Q: The target is magnesium chelatase from Pseudomonadota, possibly a single domain of it: MSLSIVHTRAALGVNAPPITVEVHISKGLPGLTMVGLPETTVKEARDRVRSAIINSGYEYPAKKITINLAPADLPKEGGRYDLPIAIALLAASEQLTANKLDEYELVGELALTGALRGVPGAISSATEAIKSGRKIIVAKDNEDEVGLINGEGCLIADHLQAVWRVSGR

The starting design is a 77-residue minibinder: DRYRRYFAIARELFRAIQLGLEFGKDEREGFKKIRKEIRKQIREAKRERKQTRDIRRAIRVLEILEAMVDELIEQNQ

Predicted starting complex, target first:
């Protein structure tokens, strides 16, 4: 039984409340189910994540995949969940070493190629991640805005493949 | 360097926004003053003779700060 947890955040105006992405891979009819009341824009992540994983040279599991975005009562929208979903899926399928994932938060939209795209509200997400004692990985497109934050804690990636490298793994 | 000036000002304005949020109370007048300064900096950056990539990057960052402050002012009505 393969389960992974990745930390991220919702965008709620100037606020960035924490969201946990849980991915469970099990035996059963291949397919992907999202729970946690994602809006339509978040459900479209399934197609972007699949293509990004394949085009980044990883394997997309032909298994039953369940994704939960917790807590359910926070609104979730946009493409910011693509990166944490992809990383959680790769960790749950043992294609990435997962032992330091709890030290990071991840936000970002994935192009079909696996290129990491910026998201609105990255500065708020980065501010709150650092306050909570975690580092955050964001897209290069968000580099300037997160650069306004004093101190270290913001790591920049430009592709799904680069995320493992910038995390020191 | 004019880009580094705009970015340094943006960093100070962001710090001011964070201090206002730390109090968790009605800082409406403070946010309006910050917004006025952000808007001034955007106008100055848009009037630069050369609209280089770096100047456009600075404008984009300042516009992100303006949007944050606009929302904070609306929430405190």
């Amino acid at each position: 039984m393969s389960l992974s947890i990745v930390h991220t955040r919702a965008a709620l105006g100037v606020n960035a409340p924490p969201i946990t992405v849980e991915v469970h891979i099990s035996k059963g009819l291949p397919g992907l189910t999202m729970v946690g009341l994602p809006e339509t824009t978040v459900k479209e992540a399934r197609d972007r994540v699949r293509s990004a994983i394949i085009n980044s040279g990883y394997e997309y599991p032909a298994k039953k995949i369940t994704i939960n975005l917790a807590p359910a009562d926070l609104p979730k929208e946009g493409g910011r969940y693509d990166l944490p979903i992809a990383i959680a899926l790769l960790a749950a399928s043992e294609q990435l070493t997962a032992n330091k994932l709890d030290e990071y938060e991840l936000v970002g939209e994935l192009a079909l190629t696996g290129a990491l795209r910026g998201v609105p509200g990255a500065i708020s997400s980065a501010t709150e991640a650092i306050k909570s004692g975690r580092k955050i990985i964001v897209a290069k497109d968000n580099e300037d805005e997160v650069g306004l934050i004093n101190g270290e804690g913001c790591l920049i990636a430009d592709h799904l493949q680069a995320v493992w490298r910038v995390s020191g793994r | 360097d004019r880009y580094r000036r705009y970015f340094a000002i943006a960093r100070e304005l962001f710090r001011a926004i964070q201090l206002g949020l730390e109090f968790g109370k009605d800082e409406r007048e403070g946010f309006k003053k910050i917004r006025k300064e952000i808007r001034k900096q955007i106008r100055e950056a848009k009037r630069e003779r050369k609209q280089t990539r770096d100047i456009r990057r600075a404008i984009r960052v300042l516009e992100i700060l303006e949007a944050m402050v606009d929302e904070l002012i609306e929430q405190n009505q």

How does it sit?

A: Every structure and binding effect here is a prediction, not a measurement. The binder's first and third helices meet the target. From helix 1, F7 lies against target G147 and L148, R11 against L148, and F14 against I123, L148 and I149. From helix 3, R57 forms a salt bridge with target D144, V61 touches D144 and L148, I64 meets E145, and L65 meets L148. Binder M68, E71 and L72 gather around the target's loop residue V14, with E71 also reaching G13.

Q: Is the R57A, L72E candidate expected to keep, gain or lose binding?

A: It is likely to lose a great deal. Alanine gives up the salt bridge to target D144, although binder R60 forms one instead. Glutamate still touches target V14, but sets a charge against a hydrophobic side chain. Either swap could be responsible.

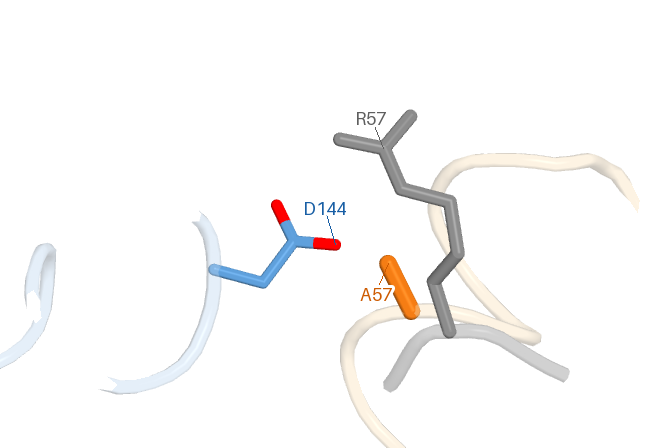
R57A near target D144, with the old side chain gray, the new one orange and target residues blue. The close-ups each come from a single predicted structure, whose polar contacts are dashed; only those that persist from model to model count as bonds in the text.

Q: Say whether K33R raises predicted binding.

A: It doesn't; binding is about flat. On binder helix 2, neither lysine nor arginine makes lasting contact with the target.

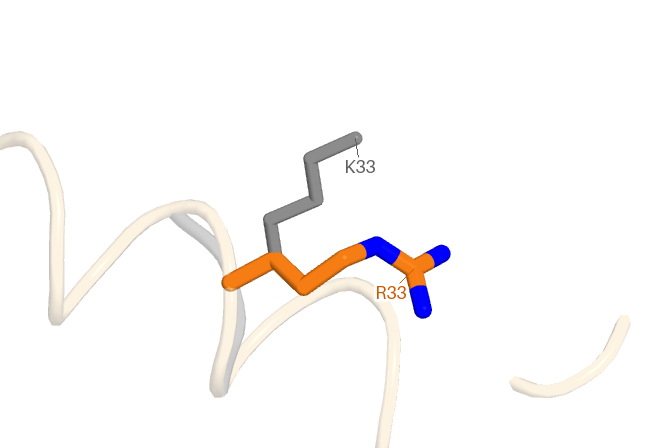
K33R, with no target residue near enough to draw.

Q: Assess whether F14I with L65F is likely to gain or lose affinity.

A: It is likely to lose heavily. The original side chains both meet target L148, and shrinking one while enlarging the other may spoil their fit. The candidate has no reliable pose, so its contacts cannot be read.

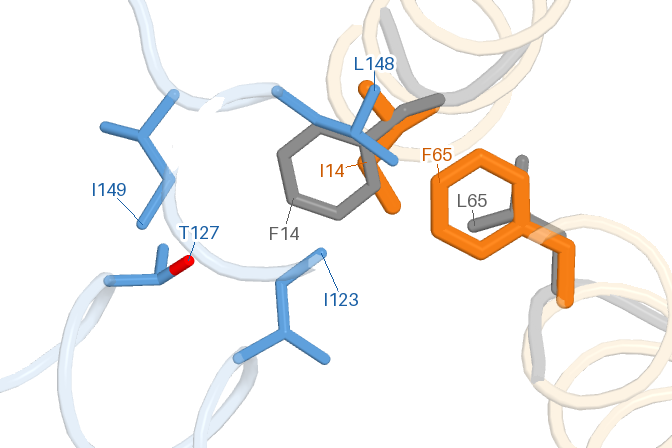
F14I and L65F laid onto the incumbent's pose, with target I123, T127, L148 and I149.

Q: Summarise the predicted consequence of Y3W with L65Q.

A: Reduced binding. Binder Y3 only grazes target D144, and tryptophan finds no steady partner. Glutamine still meets target L148, but its polar amide probably suits that surface less than leucine does. Binder R57 also stops packing against D144.

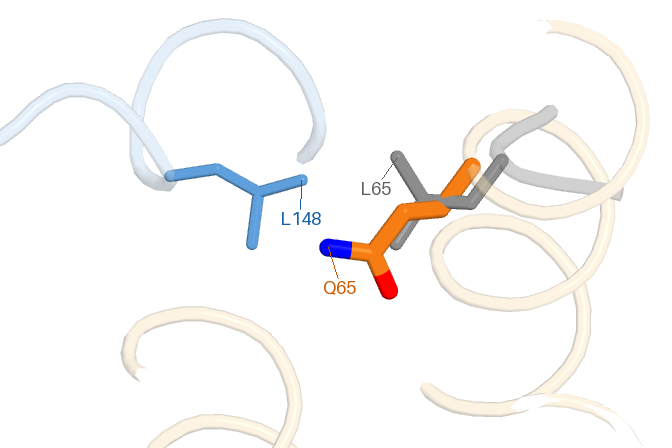
L65Q beside target L148.

Q: Is R15V with E71D predicted to strengthen or weaken binding?

A: To weaken it. Valine drops a faint contact with target N150, while the shorter aspartate hardly reaches target G13 and V14. That lost reach is a plausible cause, though the swaps come together.

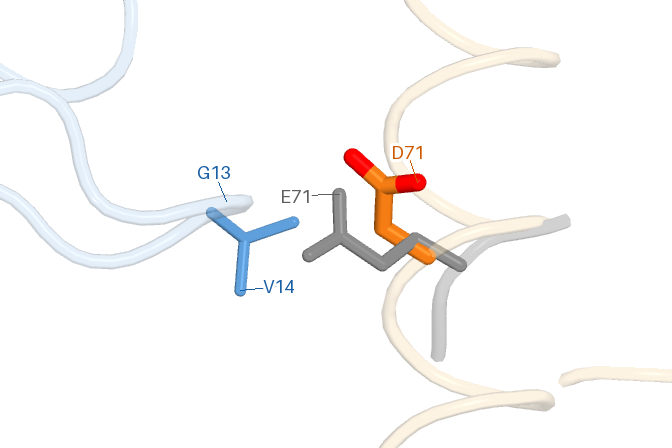
E71D beside target G13 and V14.

Q: Should F14V keep, gain or lose binding?

A: It is likely to lose binding. Valine holds target L148 but falls short of I123 and I149, which the ring covers. Binder A10 settles against L148, while R57 loses its packing on D144 and M68 its contact with the target's V14.

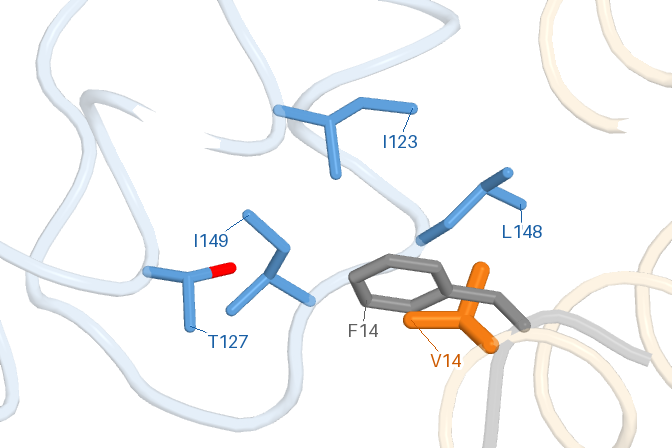
F14V with target I123, T127, L148 and I149.

Q: Say whether A10W raises predicted binding.

A: It doesn't; it lowers it sharply, leaving no dependable pose. Binder A10 just brushes target L148, and there is probably no room for tryptophan in that gap.

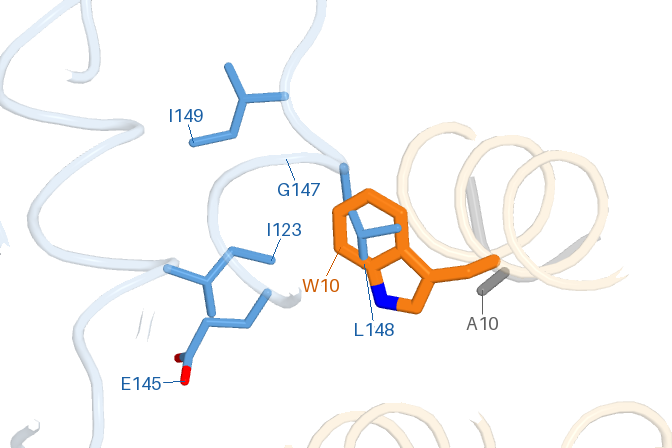
A10W laid onto the incumbent's pose, with target I123, E145, G147, L148 and I149.

Q: Assess the likely effect of F14I alone on affinity.

A: It is likely to fall. Like valine, isoleucine keeps target L148 but misses I123 and I149, suggesting that hydrophobicity without reach is insufficient. Binder A10 gains contact with L148, and F7 leaves G147. The drop is smaller than with L65F included, so that swap appears to add harm.

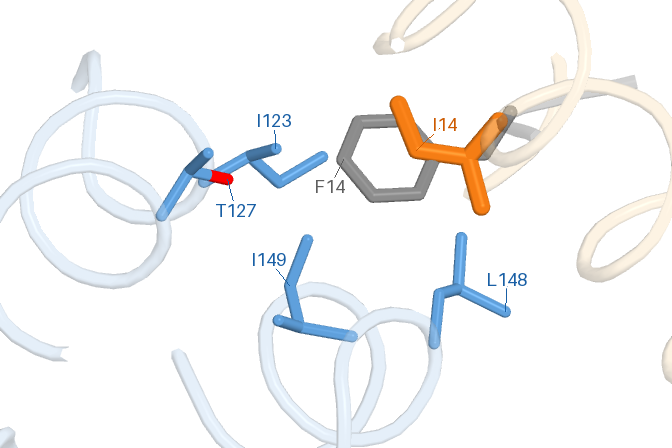
F14I with target I123, T127, L148 and I149.

Q: Summarise what R15E is predicted to do.

A: Binding is essentially unaltered. Arginine only skims target N150 and glutamate has no steady contact, so charge seems to matter little here.

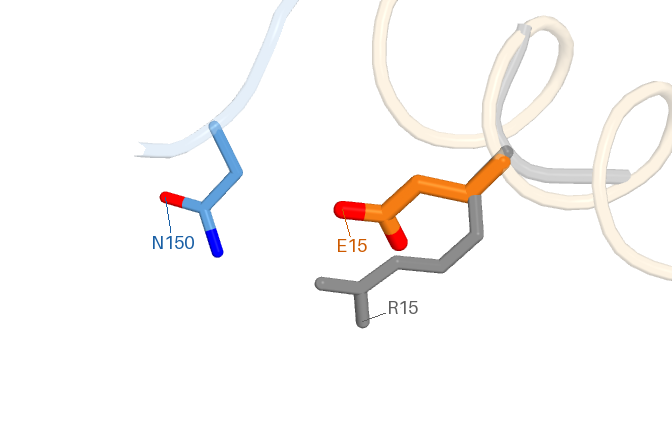
R15E near target N150.

Q: Is F7Y with M68Q predicted to strengthen or weaken binding?

A: To weaken it. Tyrosine packs against target D144, G147 and L148 and adds hydrogen bonding to their backbone. Glutamine stays on target V14 but is more polar than methionine, which may outweigh that addition. Binder R57 also loses its packing on D144.

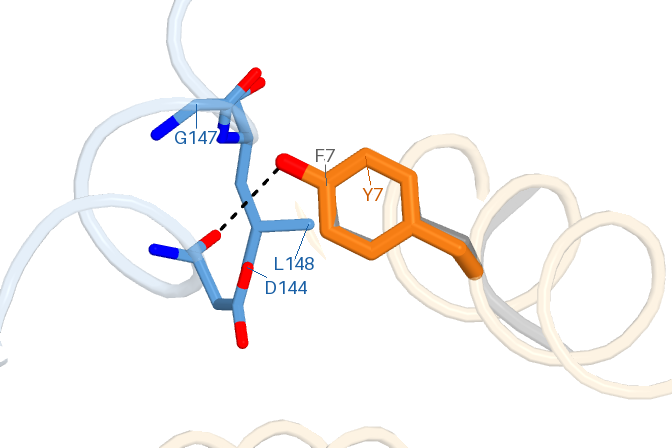
F7Y with target D144, G147 and L148.

Q: Is L65K expected to keep, gain or lose binding?

A: It is likely to lose much of it, and no trustworthy pose emerges. Leucine sits against target L148, where burying lysine's charge would probably be costly.

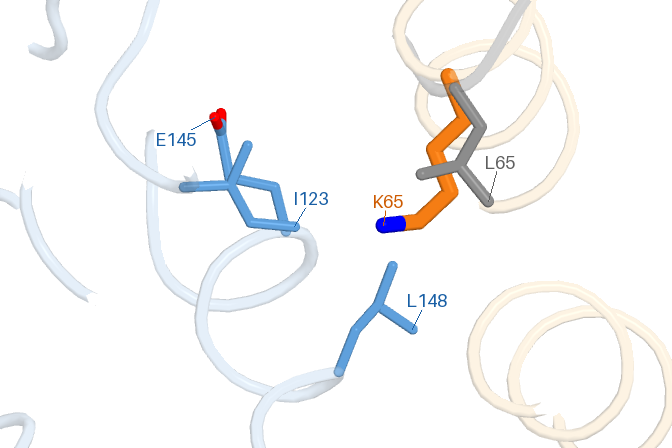
L65K laid onto the incumbent's pose, with target I123, E145 and L148.

Q: Say whether V61S with L72F raises predicted binding.

A: It doesn't; it lowers it greatly. Serine removes hydrophobic bulk beside target D144 and L148, and phenylalanine may crowd target V14. With the pose uncertain, neither explanation can be singled out.

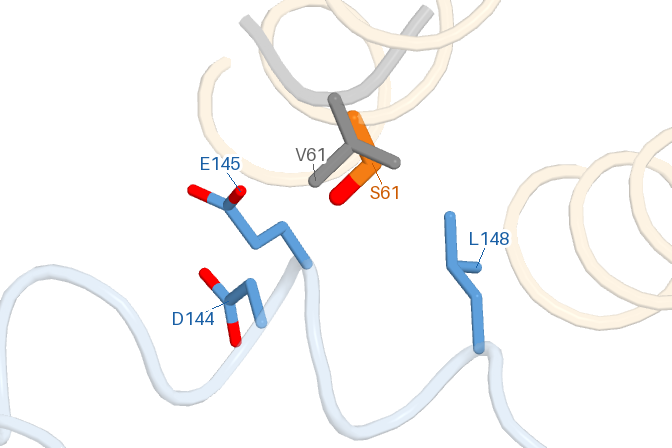
V61S with target D144, E145 and L148.

Q: Assess whether R11K with F14Y is likely to gain or lose affinity.

A: It is likely to gain, and becomes the incumbent with both swaps carried forward. Lysine lies against target L148 as arginine does. Tyrosine keeps a ring on I123 and L148, gives up I149, and hydrogen-bonds to target T127. Binder A10 gains packing on L148, while R57 loses its packing on D144 but keeps the salt bridge. The new hydrogen bond may help, but neither swap is isolated.

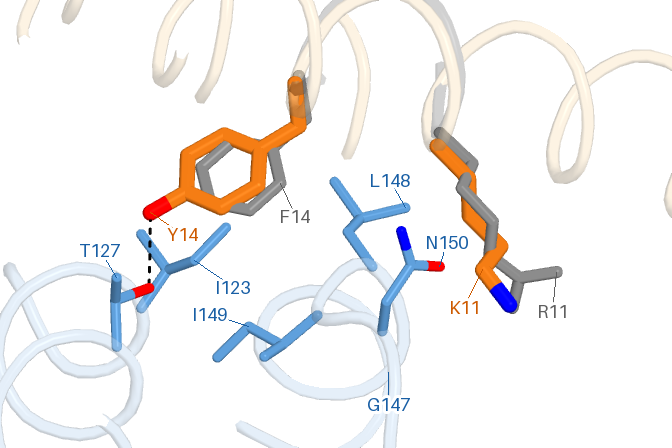
F14Y and R11K with target I123, T127, G147, L148, I149 and N150.

Q: Summarise the predicted consequence of F7Y with L65I on this incumbent.

A: Binding is about unaltered, so neither swap is kept. Tyrosine again hydrogen-bonds to the backbone of target D144, G147 and L148, but lacks phenylalanine's packing on D144. Isoleucine only grazes I123 and L148. Binder A10 loses L148, while E71 gains a hydrogen bond to the backbone of target V14. Gains and losses may cancel.

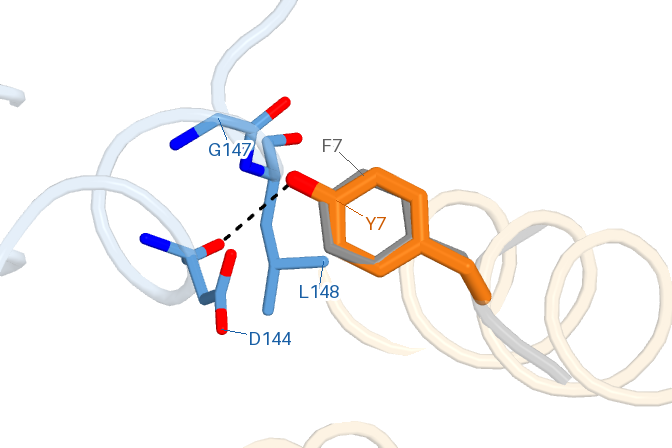
F7Y beside target D144, G147 and L148.

Q: Is Y14F with V61L predicted to strengthen or weaken binding?

A: Neither; predicted binding stays about the same, and the incumbent stands. Phenylalanine loses the hydrogen bond to target T127 and recovers I149. Leucine keeps target D144 and L148 and adds E145. The hydrogen bond thus seems dispensable here, though leucine may be compensating.

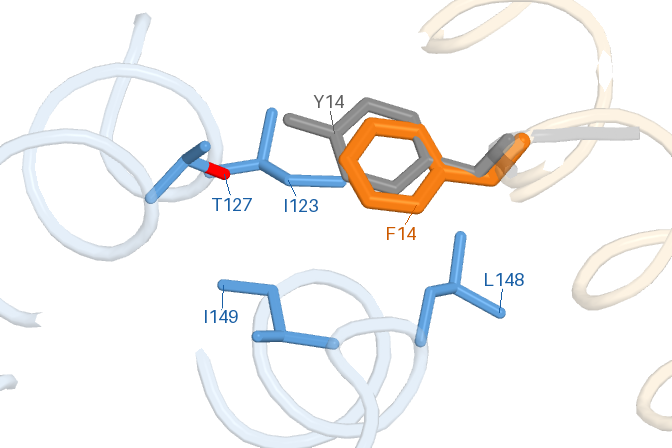
Y14F with target I123, T127, L148 and I149.

Q: Should R57K with V61I keep, gain or lose binding?

A: It is likely to lose binding. Lysine preserves the salt bridge to target D144, and isoleucine touches D144 and L148 just as valine does. The contacts do not explain the drop.

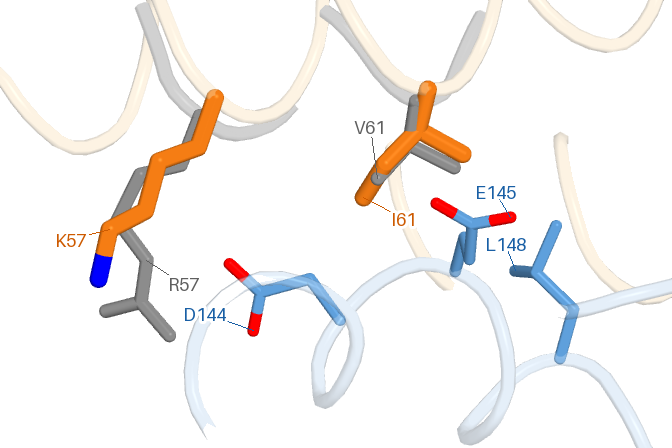
V61I and R57K with target D144, E145 and L148.

Q: Say whether Y3V raises predicted binding.

A: It does, and this candidate becomes the incumbent. Tyrosine's glancing contact with target D144 disappears, valine makes no steady contact, and binder F7 comes away from G147 and L148. These changes offer no clear reason for the gain.

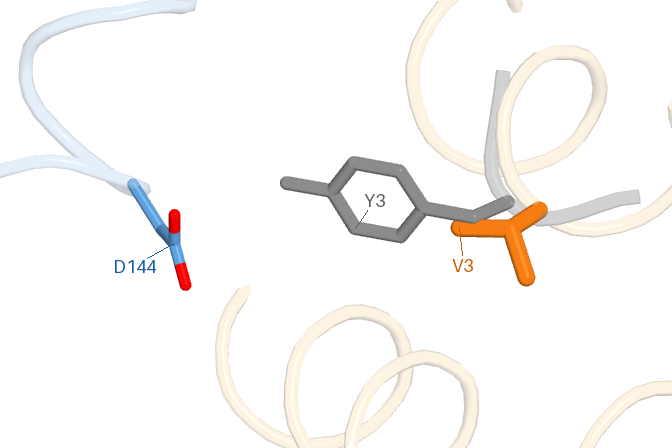
Y3V near target D144.

Q: Which design comes out best overall?

A: The one carrying Y3V, R11K and F14Y, which has a confidently modelled interface and is predicted to bind better than the start: DRVRRYFAIAKELYRAIQLGLEFGKDEREGFKKIRKEIRKQIREAKRERKQTRDIRRAIRVLEILEAMVDELIEQNQ

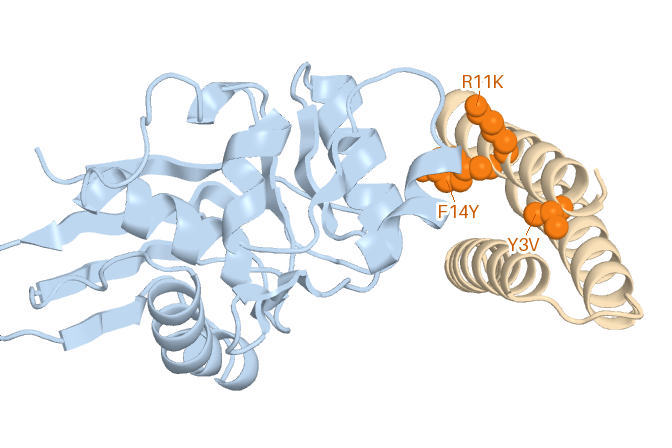
The final complex, with the target pale blue, the binder pale orange and side chains that differ from the start as orange spheres.

Q: What does this target want from a binder?

A: The predictions favor close, largely nonpolar packing around target L148, supplied by binder A10, K11, Y14, V61 and L65. Position 14 does best with an aromatic ring that reaches target I123, and tyrosine can also bond to T127. Position 10 appears to need a small side chain, and position 65 an aliphatic one such as leucine.

Along the target's acidic edge, the favored design keeps binder F7 and the R57 salt bridge at D144, with I64 against E145. At the target's G13 and V14 loop, it keeps hydrophobic M68 and L72 and the long E71. Valine is preferred to tyrosine at binder position 3, for unclear reasons.

The predictions argue against tryptophan at 10, valine or isoleucine at 14, and lysine or phenylalanine at 65. Polar replacements at 61, 65, 68 and 72 also look risky, though that evidence comes mostly from paired swaps.